# Nanobody substitutions against a Corynebacterium phosphotyrosine protein phosphatase I domain-containing protein

Target sequence: MNPDKPAVYFLCNSNCGKSQMAEALLRRRIGDAAEIRSAGVDPGERVNAEAAASVARAGADMSGAVPEPVDPAFAERARVVVVGSAVVEPILAESAVERWEIDEPSLRGIEGARRMDLIRDQIDARVAALAERLRR

Starting nanobody, numbered sequentially along the chain: EVQLVESGGGLVQPGGSLRLSCAASGGTIRNGIMGWFRQAPGKEREFVAAILTVDGKTAYADSVKGRFTISADNSKNTAYLQMNSLKPEDTAVYYCAKERGYNYADWGQGTLVTVSS

Structure prediction before any mutation:
């Protein structure tokens, strides 16, 4: 139907939390208006249950997602957004990505559901801004 | 997955210093958080310090602030814990760990630190 719709690719380290959250939150906001994927530079085995619960509290869903390695072919044609501090080289040049700095609450002693909610809220603010840019 | 090996533990007098090392193999430390934990006999394992290796941001348990310093050398794939002004209550087995997927998933075998006269 719309073969020229934008493609968005969220990357983090493990694809267990931050990039999955970003994918779920953007999909909640814009649905099929973009082709949305996420990956990890060092993928884990499964999504983090507390991260999944956190986005569910915000009305998004990542519970069925599976961490994946970076797909270079998709990365070449997508808007690539690194969510956090992942080092993407040598897979991608740092100049080829948009980077969202995300504060890590565990470094301030905040753990569990509160940690994940604080991470989610930072990501959702960035996702909301991205969704507005994609509408234009 | 990385394999972690701690070293540098030993017997030290109160007020002394030790430097612990955590050498990683089979993977890099630069994509995550490295942490130090300790477990005294009969007690639960407790958090000591953490470092986000890409930019050097750190966190410490209140009981060690000002006395302990965590660092990392990404080129040597090694994290460190400098322990100064040691007290008998610092006696424990010290573990390093690497966070993956929002959990500390990779753990060393531990190194014993004994602070005693």

All structures and binding outcomes here are computed predictions, not measurements.

## CDR3 and CDR2 at the target's Arg115 and Ser85

The binder's Glu99, in CDR3, forms a salt bridge with the target's helical Arg115. Is the glutamate 99 to aspartate mutant predicted to bind more strongly or more weakly than the starting design?

Result: Far more weakly, with no reliable placement on the target. Aspartate keeps the charge but is one carbon shorter, so it may fall short of Arg115.

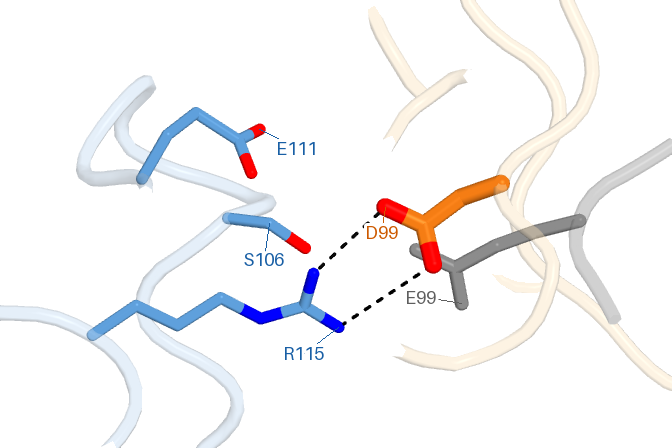
Glutamate 99 to aspartate near the target's Ser106, Glu111 and Arg115, with the old side chain gray, the new one orange and target residues blue. Each close-up shows one of several predicted models, with close polar atoms joined by dashes; the discussion ignores those that don't recur across predictions.

The binder's Val54, in CDR2, rests against Ser85 in a target loop. Is the valine 54 to serine mutant a stronger or weaker binder in the model?

Result: Stronger, and it becomes the running best. Ser54 only grazes Ser85, while the binder's Asn31 gains contact with the target's Ala86 and Val87. The smaller, polar side chain may let the neighboring loops settle closer.

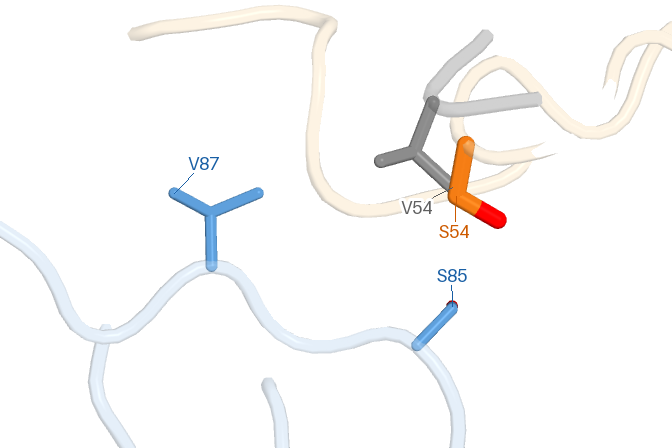
Valine 54 to serine beside the target's Ser85 and Val87.

With Ser54 in place, the binder's Glu99 still pairs with the target's Arg115. Is glutamate 99 to aspartate expected to be neutral in this background?

Result: No, it is again highly detrimental, and the complex is uncertain. The CDR2 substitution does not appear to make up for the shorter reach.

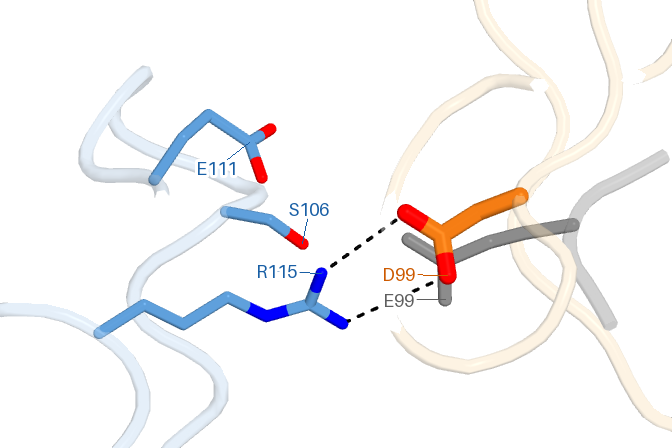
Glutamate 99 to aspartate in the Ser54 background, with the target's Ser106, Glu111 and Arg115.

## CDR3 at the target's Cys16, Asn48 and Arg115

The binder's Tyr102 nestles against the target's Gly17, Lys18, Asn48, Arg115 and Met116, and hydrogen-bonds to the Lys18 backbone. Does tyrosine 102 to tryptophan help or harm predicted binding?

Result: It harms it greatly, leaving no dependable binding arrangement. Tryptophan is aromatic too, but it is bulkier and lacks the hydroxyl, so it probably fits this pocket poorly.

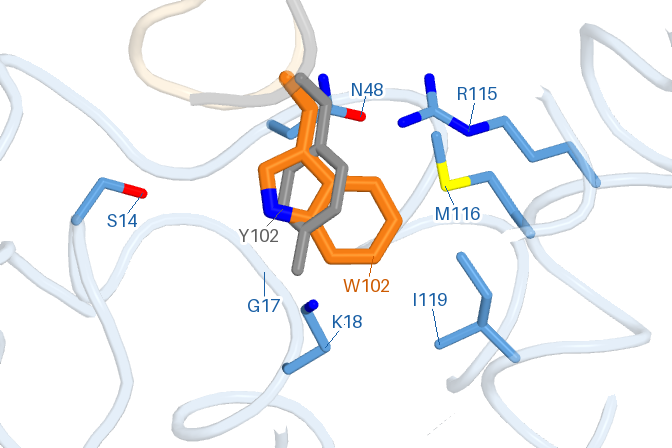
Tyrosine 102 to tryptophan among the target's Gly17, Lys18, Asn48, Arg115 and Met116.

The binder's Gly101 hydrogen-bonds through its backbone to the target's Ser14 and Asn48. Does glycine 101 to tyrosine weaken or strengthen modelled binding?

Result: It weakens it. Tyr101 keeps the backbone bond to Asn48 and lies against the target's Ser14, Cys16 and Gly44. However, the binder's Arg30 stops touching the target's Val87, and its Leu52 leaves Leu107, suggesting that the large ring shifts the whole nanobody.

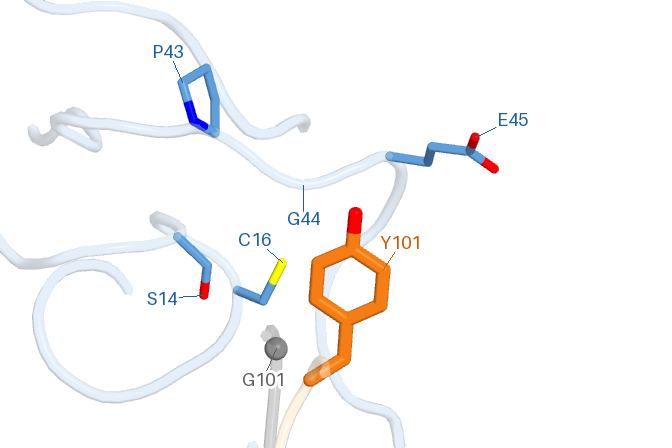
Glycine 101 to tyrosine near the target's Ser14, Cys16 and Gly44.

The binder's Glu99 offers a negative charge to the target's Arg115. Is the glutamate 99 to arginine mutant computed to be stronger or weaker than the running best?

Result: Far weaker, with no clear docking position. The substitution removes the salt bridge and would set like charges face to face.

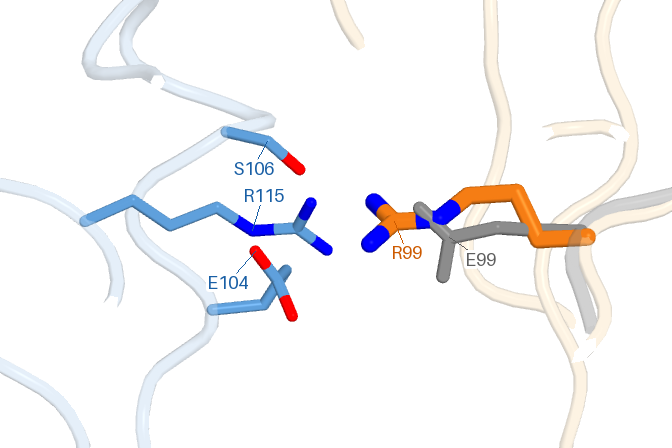
Glutamate 99 to arginine, overlaid on the earlier design's pose, with the target's Glu104, Ser106 and Arg115.

The binder's Tyr102 reaches the target's Lys18 backbone while lying against Arg115 and Met116. Is the tyrosine 102 to glutamine mutant expected to be a stronger or weaker binder?

Result: Much weaker, and its placement is unresolved. Glutamine can form hydrogen bonds, but it probably cannot replace the ring's broad, rigid surface.

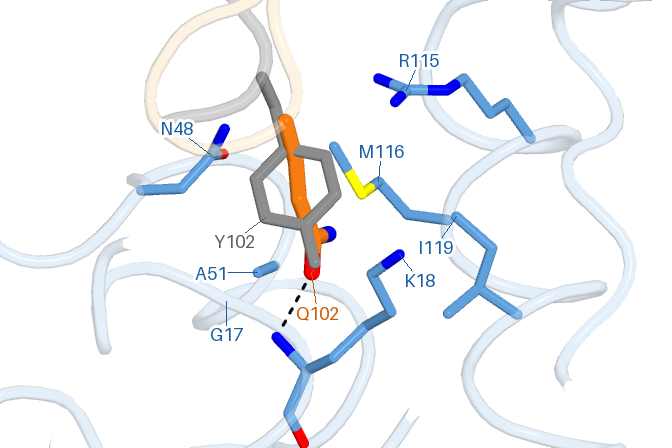
Tyrosine 102 to glutamine among the target's Gly17, Lys18, Asn48, Arg115 and Met116.

## CDR1 and CDR3 at the target's Asn13, Val87 and Arg115

The binder's Asn31, in CDR1, hydrogen-bonds to the target's Asn13 and also touches Ala86 and Val87. Is asparagine 31 to leucine neutral for predicted binding?

Result: No, it is severely detrimental, and no trustworthy complex emerges. Leucine is similar in size, but its side chain cannot form hydrogen bonds, which suggests that this site needs a polar group.

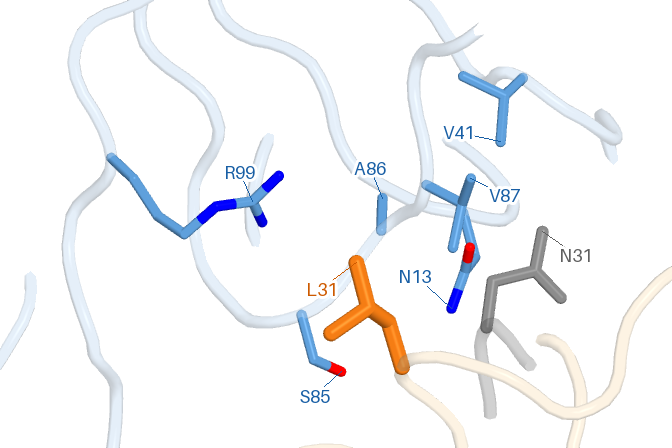
Asparagine 31 to leucine near the target's Asn13, Ala86 and Val87.

A ring could in principle stack against the target's Arg115, the salt-bridge partner of the binder's Glu99. Does glutamate 99 to tyrosine help or harm binding in the model?

Result: It harms it badly, and the binder's position becomes uncertain. An uncharged ring appears to be no substitute for the carboxylate.

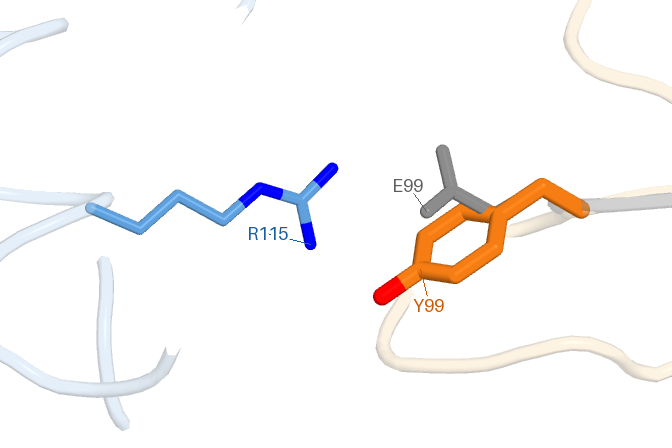
Glutamate 99 to tyrosine, overlaid on the earlier design's pose, beside the target's Arg115.

The binder's Arg30 touches the target's Val87 and hydrogen-bonds to the Glu89 backbone, while its Glu99 pairs with Arg115. Together, do arginine 30 to asparagine and glutamate 99 to isoleucine weaken or strengthen predicted binding?

Result: They weaken it greatly, with no settled arrangement. Losing the salt bridge could be enough, judging by the other Glu99 mutants, but the effects of these two substitutions cannot be separated.

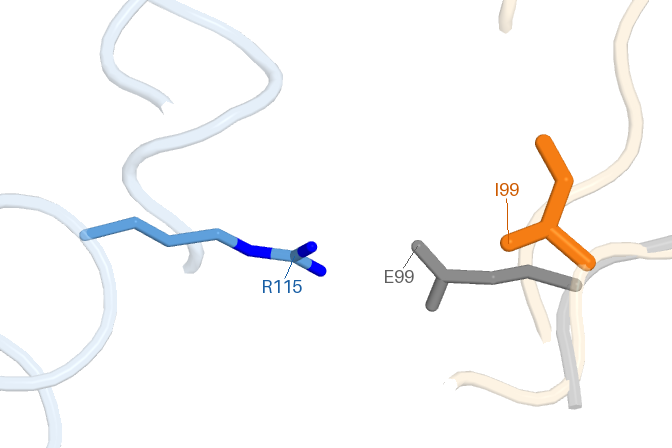
Glutamate 99 to isoleucine, overlaid on the earlier design's pose, beside the target's Arg115.

## CDR3 at the target's Lys18 and Met116

The pocket holding the binder's Tyr102 includes the target's positively charged Lys18 and Arg115. Is the tyrosine 102 to aspartate mutant predicted to be stronger or weaker than the running best?

Result: Far weaker, without a reliable fit. Despite its complementary charge, aspartate is probably too short to fill the pocket or reach the Lys18 backbone.

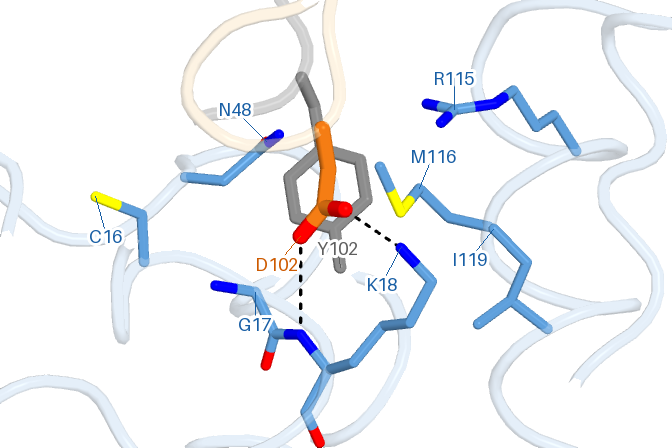
Tyrosine 102 to aspartate among the target's Gly17, Lys18, Asn48, Arg115 and Met116.

The binder's Tyr102 spans that pocket from the target's Gly17 to Met116. Is the tyrosine 102 to arginine mutant a stronger or weaker binder by prediction?

Result: Much weaker, and the model cannot place it with confidence. Arginine has length, but it lacks the aromatic ring and would bring positive charge toward Lys18 and Arg115.

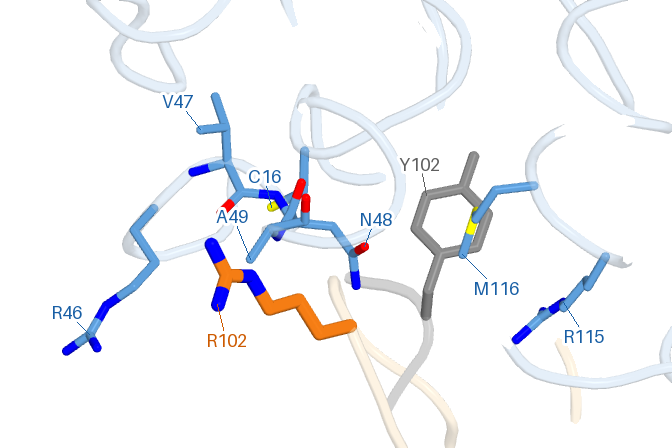
Tyrosine 102 to arginine, overlaid on the earlier design's pose, near the target's Cys16, Asn48, Arg115 and Met116.

## The three loops at the target's Leu107, Asn48 and Ser106

The binder's Leu52, in CDR2, makes a hydrophobic contact with the target's helical Leu107. Is leucine 52 to phenylalanine expected to be neutral?

Result: No, it is strongly detrimental, and the binding arrangement is in doubt. Both residues are hydrophobic, so the larger, rigid ring is the likely problem.

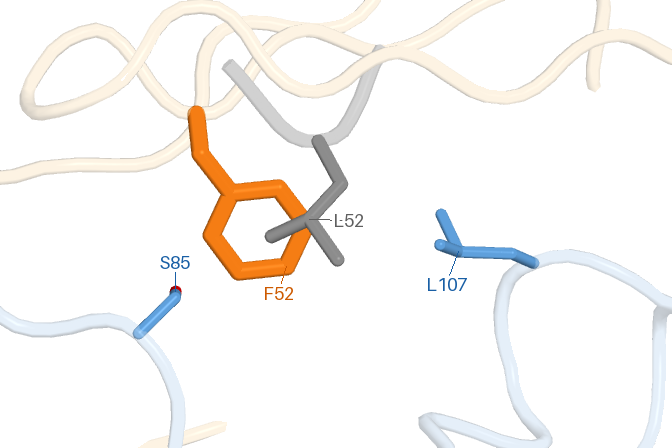
Leucine 52 to phenylalanine near the target's Ser85 and Leu107.

The binder's Gly101 has only its backbone to offer the target's Ser14 and Asn48. Does glycine 101 to asparagine help or harm computed binding?

Result: It helps greatly, and this mutant becomes the running best. Asn101 keeps the backbone bond to Asn48, adds hydrogen bonds to Asn48 and the target's Arg46 backbone, and touches Cys16. A compact amide seems to suit these polar loops better than tyrosine's bulk.

Elsewhere, the binder's Asp55 meets the target's Ser85. The gain comes even though the binder's Leu52 leaves Leu107, its Tyr102 no longer presses against Lys18, and its Glu99 approaches the target's like-charged Glu111.

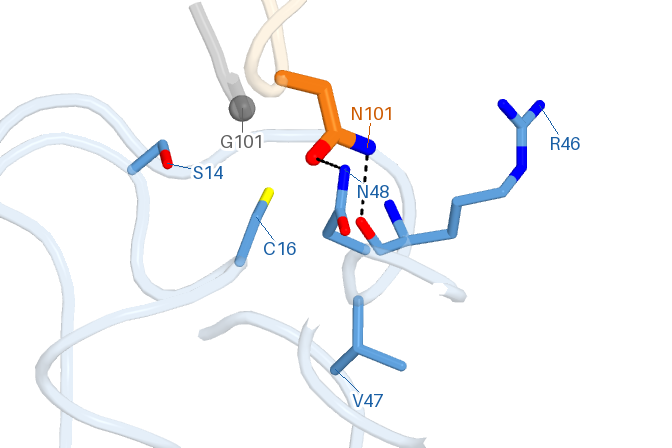
Glycine 101 to asparagine near the target's Cys16, Arg46 and Asn48.

In the design carrying Ser54 and Asn101, the binder's Ile33, in CDR1, touches the target's Glu104, and its Asp55, in CDR2, touches Ser85. Together, do isoleucine 33 to lysine and aspartate 55 to isoleucine weaken or strengthen predicted binding?

Result: They strengthen it, and both are kept. Lys33 hydrogen-bonds to the target's Ser106, although it lies near the like-charged Arg115, and Ile55 stays against Ser85. The binder's Leu52 now touches Glu104 and Leu107, its Lys57 forms a salt bridge with Asp103, and its Glu99 is clear of Glu111. The binder's Asn31 loses a backbone bond to Asn13.

The added positive charge and removed negative charge may suit this acidic stretch of the target, but neither substitution can be credited alone.

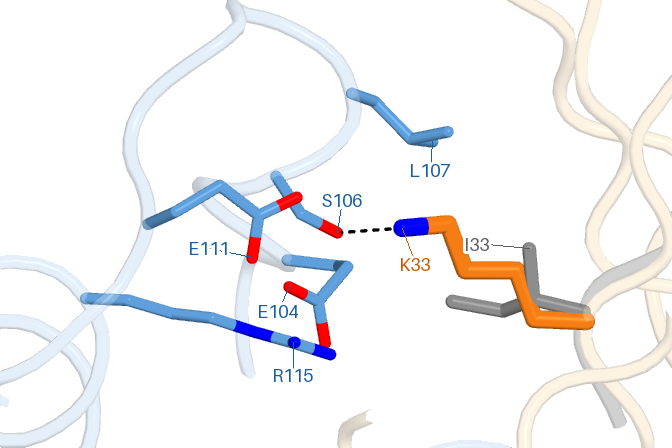
Isoleucine 33 to lysine near the target's Glu104, Ser106, Leu107 and Arg115.

## The whole interface

The best design overall carries Lys33, Ser54, Ile55 and Asn101. It is predicted to bind far better than the starting nanobody, with a confidently modelled interface.

Final sequence: EVQLVESGGGLVQPGGSLRLSCAASGGTIRNGKMGWFRQAPGKEREFVAAILTSIGKTAYADSVKGRFTISADNSKNTAYLQMNSLKPEDTAVYYCAKERNYNYADWGQGTLVTVSS

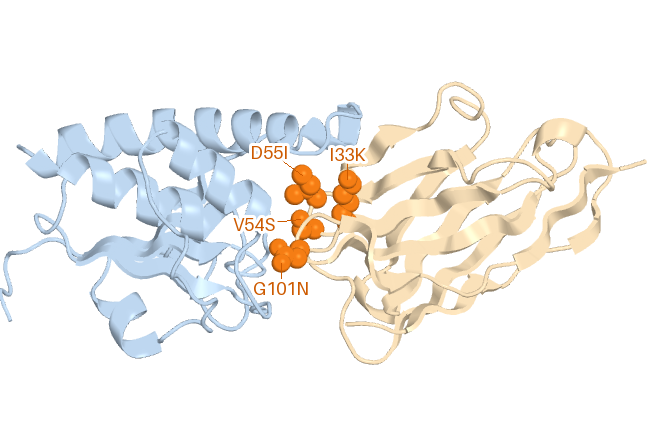
The final complex, with the target pale blue, the binder pale orange and side chains that differ from the start shown as orange spheres.

In CDR3, the predictions favor glutamate at 99, with the charge and reach to pair with the target's Arg115, and tyrosine at 102, filling the pocket by Gly17, Asn48 and Met116 and bonding to the Lys18 backbone. Every replacement tried at either position fares far worse. At 101 they favor a compact amide that bonds to the target's Arg46 and Asn48.

In CDR1 and CDR2, they favor polar asparagine at 31 against the target's Asn13, leucine at 52 against Leu107, and small serine at 54, which hydrogen-bonds to Ser85 in the final model. Lys33 and Ile55 are favored as a pair, alongside the salt bridge from the binder's Lys57 to the target's Asp103.

They argue against shortening or removing the acid at 99, giving up tyrosine at 102, putting leucine at 31, and introducing bulky rings at 52 or 101.